Target, antibiotic biosynthesis monooxygenase from Gammaproteobacteria: MSANIILEIKASTGKIEEVKDFFREILPATRLYEGYISLDVLQNLDDPTELVISECWESREAYQQYFNWRAETGVFEKLASMIEGVPKVRFLENTGI

Starting antibody Fv, each chain numbered sequentially: VH: EVQLVESGGGLIQPGGSLRLSCAASGLTFSDNNMHWVRQAPGKGLEWVSVLYDNGTTKYADSVKGRFTISRNNSKNTLYLQMNSLRAEDTAIYYCARRLRTGFDSWGQGTLVTVSS VL: DIQMTQSPSSVSASVGDRVTITCRASQGILGALAWYQQKPGKAPQLLIYAASKLESGVPPRFSGSGSGTDFTLTITSLQPEDFASYYCQQLFLFTPGTFGGGTKVEIK

All structures and binding outcomes here are computed predictions, untested by experiment.

## Step 1: Smaller side chains

What happens with heavy-chain Leu99Ala and light-chain Tyr49Ser/Phe92Val?

Prediction: The modelled interaction gets much weaker, so the starting design remains the current lead. Ser49 loses the tyrosine's packing on target Glu72, and Val92 no longer holds target Pro87 and Val89. A new salt bridge from light-chain Lys53 to Glu72 apparently cannot make up for the missing rings.

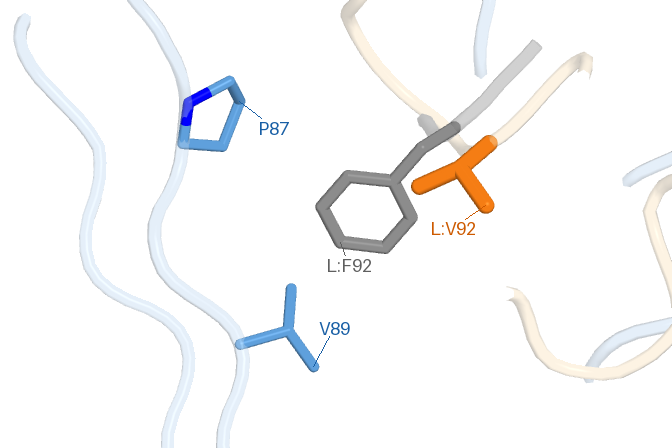
Light-chain Phe92Val, with the old side chain gray, the new one orange, and target Pro87 and Val89 blue. Here and below, any dashes link polar atoms that lie close in one sampled model; the text follows the consensus of the predictions, so the two can differ.

## Step 2: Two threonines and a leucine

How does heavy-chain Thr56Ala fare with light-chain Leu30Val/Thr95Phe?

Prediction: Binding is predicted to improve, and this becomes the current lead. Phe95 rests against target Val86 and Pro87, which threonine only grazed. Val30 keeps target Phe67 while exchanging Tyr63 and Val89 for Gln64 and Phe91, and Ala56 trades a hydrogen bond for packing at target Ser81. Covering the nonpolar loop plausibly helps, though no replacement is tested alone.

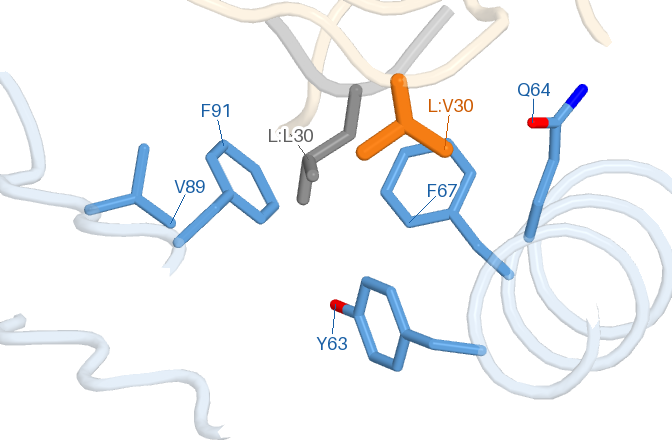
Light-chain Leu30Val among target Tyr63, Gln64, Phe67, Val89 and Phe91.

## Step 3: Both CDR3 loops

What follows from heavy-chain Arg98Asp/Arg100Trp and light-chain Phe92Tyr/Phe94Leu?

Prediction: The set is predicted to impair binding severely and is dropped. No reliable pose emerges, leaving only the old contacts as clues. Arg98 formed a salt bridge with target Glu77, which aspartate would probably repel, and both phenylalanines lay against hydrophobic target residues.

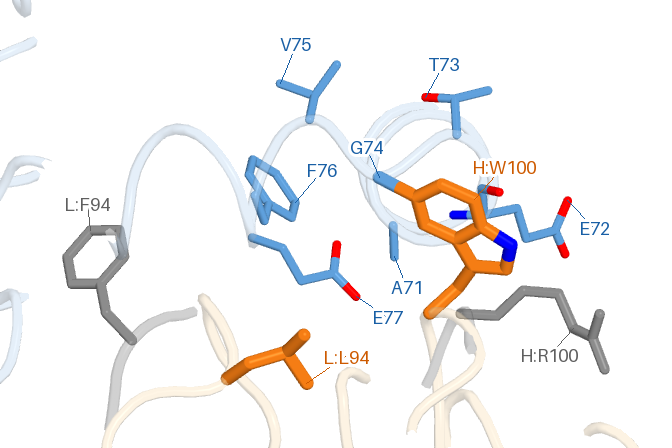
Heavy-chain Arg100Trp and light-chain Phe94Leu with target Ala71 through Glu77.

## Step 4: Aliphatic side chains

Do heavy-chain Tyr52Leu/Lys58Met and light-chain Phe95Val suit this surface?

Prediction: The modelled interaction is far weaker, and the current lead stands. Leu52 leaves target Ala80 and Ser81 for Glu77, while Val95 only brushes the target. Methionine cannot donate lysine's hydrogen bonds to the backbone of target Ala80 and Ile83, a likely further cost.

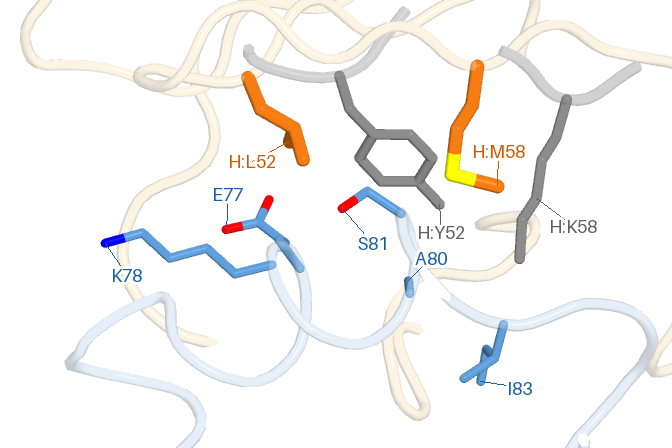
Heavy-chain Tyr52Leu/Lys58Met with target Glu77, Ala80, Ser81 and Ile83.

## Step 5: Glycine, leucine and arginine

What do heavy-chain Leu99Gly and light-chain Val30Leu/Pro96Arg do?

Prediction: The modelled interaction gets stronger, and all three carry forward. Leu30 adds target Tyr63 to valine's contacts, and light-chain Leu93 gains target Val89. Positions 99 and 96 have no stable target contact before or after, so any contribution is presumably indirect, perhaps through loop shape.

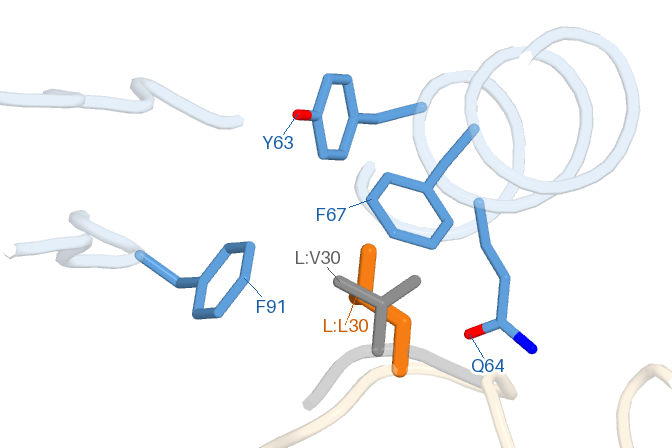
Light-chain Val30Leu beside target Tyr63, Gln64, Phe67 and Phe91.

## Step 6: Three aromatic replacements

How does the design respond to heavy-chain Tyr52His and light-chain Leu30Phe/Phe95Tyr?

Prediction: These are predicted to impair binding and are not kept. His52 and Phe30 retain their predecessors' partners. Tyr95 touches target Ala80 and hydrogen-bonds to the Gly85 backbone but leaves Val86 and Pro87, while light-chain Phe94 loses target Leu7 and Ile9. The lost nonpolar packing may outweigh the new bond.

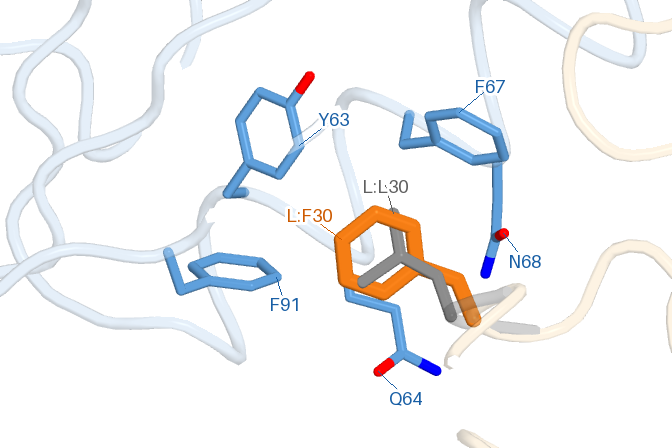
Light-chain Leu30Phe with target Tyr63, Gln64, Phe67, Asn68 and Phe91.

## Step 7: Amides out and in

What comes of heavy-chain Asn54Arg/Ala56Asn with light-chain Gln27Phe?

Prediction: Computed binding falls sharply, leaving the current lead in place. Arg54 gives up a hydrogen bond to target Ser81 for a salt bridge with Glu18, Asn56 bonds to the Ser81 backbone, and Phe27 finds no lasting partner. Light-chain Leu93 loses target Val89, but the contacts do not readily explain so large a drop.

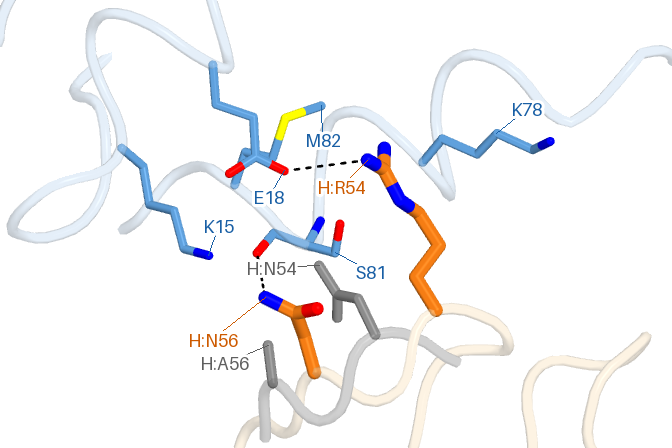
Heavy-chain Asn54Arg/Ala56Asn with target Glu18, Lys78 and Ser81.

## Step 8: Leucine, phenylalanine and proline

Where do heavy-chain Asn54Leu and light-chain Ala50Phe/Phe94Pro take the design?

Prediction: The modelled interaction weakens greatly, so none is retained. Phe94 filled a hydrophobic patch including target Leu7, Ile9, Leu79 and Ile83, whereas proline reaches only Phe76 and Glu77. Leu54 cannot hydrogen-bond to target Ser81. New packing by Phe50 on target Ala71 and Glu72 seems insufficient compensation.

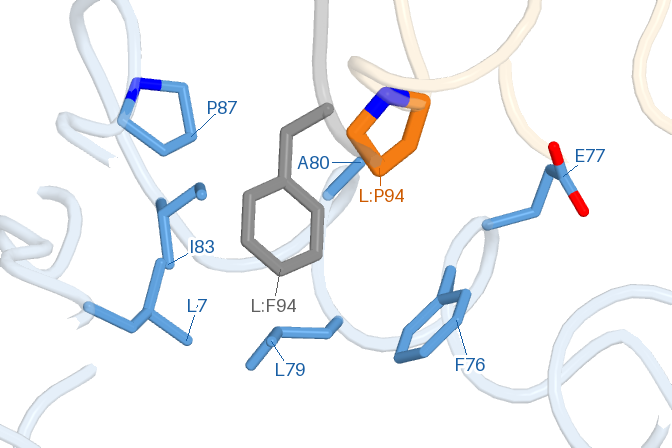
Light-chain Phe94Pro with target Leu7, Phe76, Glu77, Leu79 and Ile83.

## Step 9: CDR-H2 and CDR-L1

What about heavy-chain Tyr52Ser/Asn54Leu with light-chain Leu30Phe?

Prediction: This is predicted to impair binding heavily, and the current lead holds. The pose is too uncertain to assign new contacts. Removing both Tyr52's packing and Asn54's hydrogen bond may loosen the grip around target Ser81.

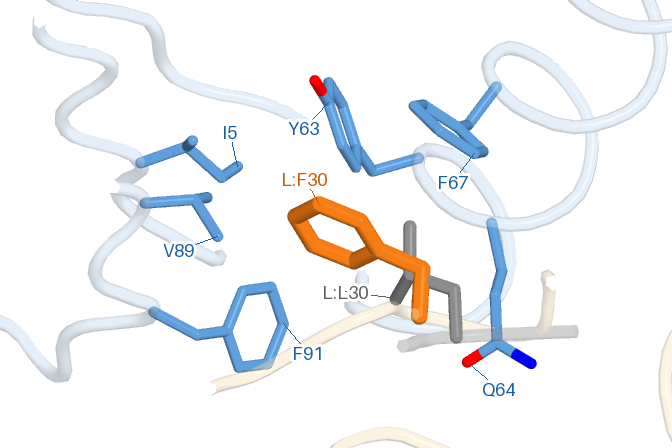
Light-chain Leu30Phe with target Tyr63, Phe67, Val89 and Phe91.

## Step 10: Redistributing rings

Do heavy-chain Lys58Tyr and light-chain Phe92Leu/Phe95Ile help or hurt?

Prediction: Modelled binding is much weaker, and the variant is set aside. Leu92 keeps target Phe67 but loses Val89 and Phe91, and Ile95 moves from target Val86 and Pro87 to Ala80 and Ile83. Tyr58 preserves only the backbone bond to Ile83. Branched side chains may cover this surface less well than flat rings.

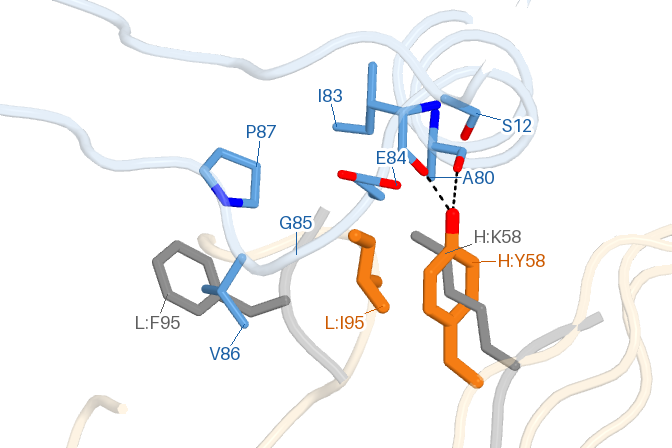
Heavy-chain Lys58Tyr and light-chain Phe95Ile with target Ala80 and Ile83 through Pro87.

## Step 11: Threonine, arginine and proline

What is the effect of heavy-chain Ala56Thr/Lys58Arg and light-chain Leu93Pro?

Prediction: The modelled interaction gets weaker, so the current lead stays. Thr56 regains its bond to the target Ser81 backbone, but Arg58 loses the one to Ala80. Pro93 releases target Val89, and neighbouring Phe94 loses target Ile9 and Phe76, suggesting that proline alters how the loop sits.

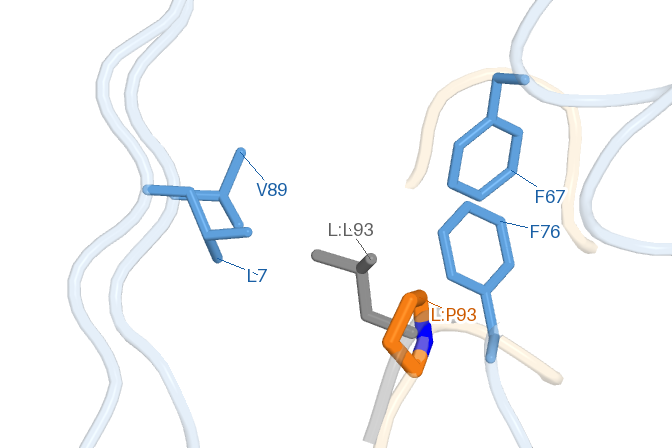
Light-chain Leu93Pro beside target Leu7, Phe67, Phe76 and Val89.

## Step 12: Tryptophan in CDR-L3

How do heavy-chain Tyr52Ile/Asp53Gln and light-chain Phe94Trp perform?

Prediction: They are predicted to impair binding markedly and are discarded. Although larger, Trp94 misses target Leu7 and Ile9, and adjacent Leu93 loses target Phe67 and Phe76, hinting at a shape mismatch. Ile52, like leucine earlier, leaves target Ala80 and Ser81 for Glu77.

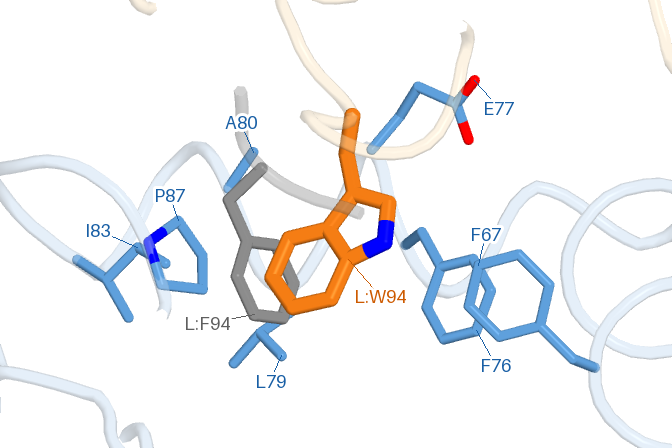
Light-chain Phe94Trp with target Phe76, Leu79, Ala80, Ile83 and Pro87.

## Step 13: Branching and a hydroxyl

What results from heavy-chain Ala56Val with light-chain Phe92Ile/Phe94Tyr?

Prediction: The modelled interaction becomes far weaker, and nothing carries forward. The pose shifts, with Tyr94 lying along target Gly85 to Pro87, possibly because its hydroxyl is costly to bury in the hydrophobic patch. Ile92 retains only target Phe67, while Val56 still meets target Ser81.

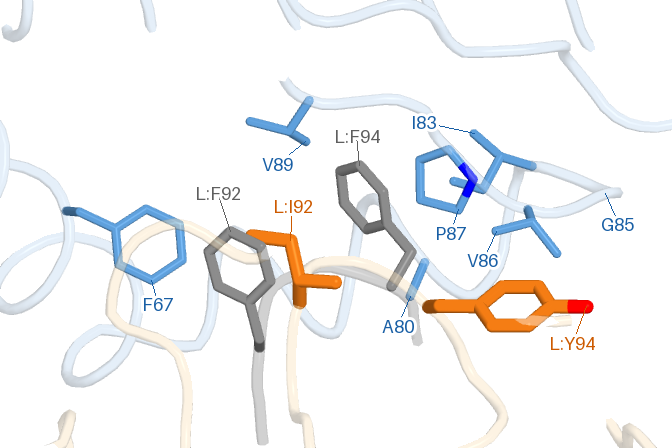
Light-chain Phe92Ile/Phe94Tyr with target Phe67, Gly85, Val86, Pro87 and Val89.

## Step 14: Neutral polar side chains

What changes with heavy-chain Asp53Asn and light-chain Gly28Ser/Lys53Asn?

Prediction: Computed binding weakens, and the current lead is unchanged. Ser28 gains a hydrogen bond to target Arg60 and packing on Phe91. However, light-chain Asn53 loses the salt bridge to target Glu72, which may matter more. Heavy-chain Asn53 gives up only a glancing contact with target Lys78.

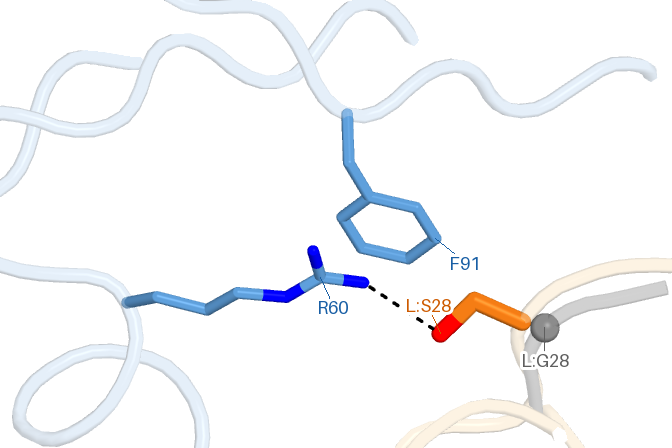
Light-chain Gly28Ser beside target Arg60 and Phe91.

## Step 15: Two replacements per chain

How do heavy-chain Asp53Glu/Thr101Gly and light-chain Leu30Val/Ala32Ser work together?

Prediction: They are predicted to improve binding and join the current lead. In a shifted pose, Val30 adds target Val89, and its backbone hydrogen-bonds to target Gln64. Heavy-chain Asn33 and Tyr52 gain packing on target Glu77. Ser32 only skims target Phe67, and Glu53 and Gly101 have no steady partners, so the benefit may come from the overall reseating.

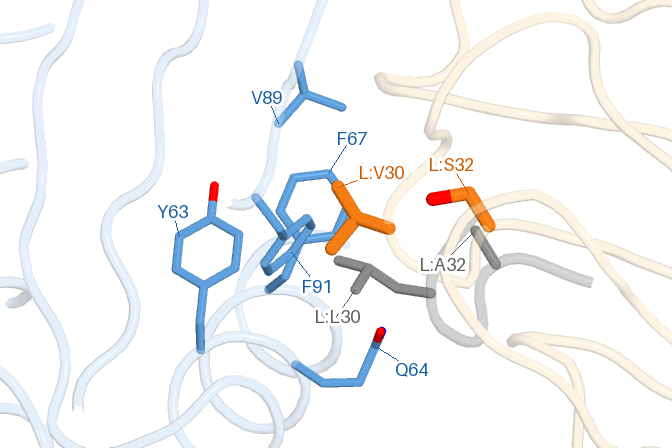
Light-chain Leu30Val/Ala32Ser with target Tyr63, Gln64, Phe67, Val89 and Phe91.

## Step 16: Tyrosines and a glutamate

What do heavy-chain Arg98Tyr and light-chain Leu93Tyr/Phe94Glu bring?

Prediction: The modelled interaction gets much weaker, and the set is rejected. Tyr98 touches target Glu77 without the salt bridge, and Tyr93 leaves target Phe67, Phe76 and Pro87 for Val86. Phe94 had settled against target Ala71, Phe76 and Glu77, but Glu94 holds none of them, perhaps repelled by Glu77.

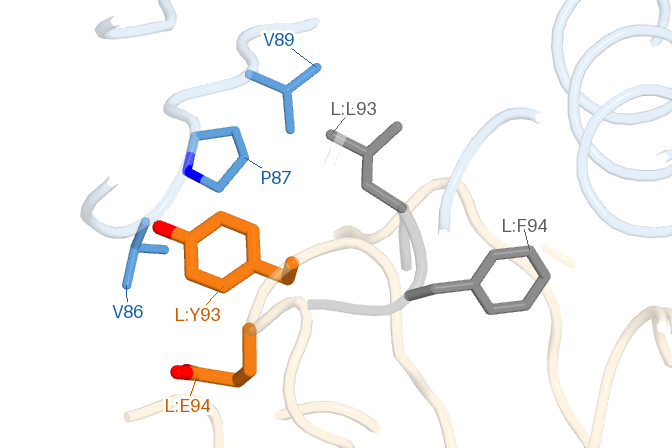
Light-chain Leu93Tyr/Phe94Glu with target Val86, Pro87 and Val89, the old binder overlaid on the new pose.

## What this target wants

The best design comes from step 15, with far stronger predicted binding than the start. It carries heavy-chain Asp53Glu/Thr56Ala/Leu99Gly/Thr101Gly and light-chain Leu30Val/Ala32Ser/Thr95Phe/Pro96Arg.

Final sequence: VH: EVQLVESGGGLIQPGGSLRLSCAASGLTFSDNNMHWVRQAPGKGLEWVSVLYENGATKYADSVKGRFTISRNNSKNTLYLQMNSLRAEDTAIYYCARRGRGGFDSWGQGTLVTVSS VL: DIQMTQSPSSVSASVGDRVTITCRASQGIVGSLAWYQQKPGKAPQLLIYAASKLESGVPPRFSGSGSGTDFTLTITSLQPEDFASYYCQQLFLFFRGTFGGGTKVEIK

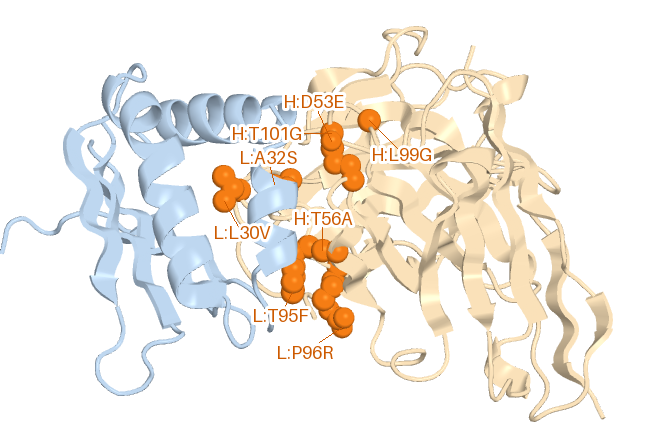
The final complex, with the target pale blue, the binder pale orange and side chains differing from the start as orange spheres.

Because replacements always come in groups, individual preferences are inferences. The predictions favor a hydrophobic light-chain loop of Phe92, Leu93, Phe94 and Phe95 over target Phe67, Phe76, Ile83, Pro87 and Val89. Valine or leucine suits light-chain position 30, beside target Tyr63 and Phe91.

Around this core, they favor positive charges facing the target's acids: heavy-chain Arg98 at Glu77 and light-chain Lys53 at Glu72. Near target Ser81, they favor packing from heavy-chain Tyr52 and a small Ala56, with hydrogen bonds from heavy-chain Asn54 and Lys58.

They disfavor removing those charges or hydrogen bonds, and placing phenylalanine at light-chain position 30. Above all, they argue against replacing light-chain Phe92 or Phe94: every variant that does so, even with another aromatic residue, has far weaker predicted binding.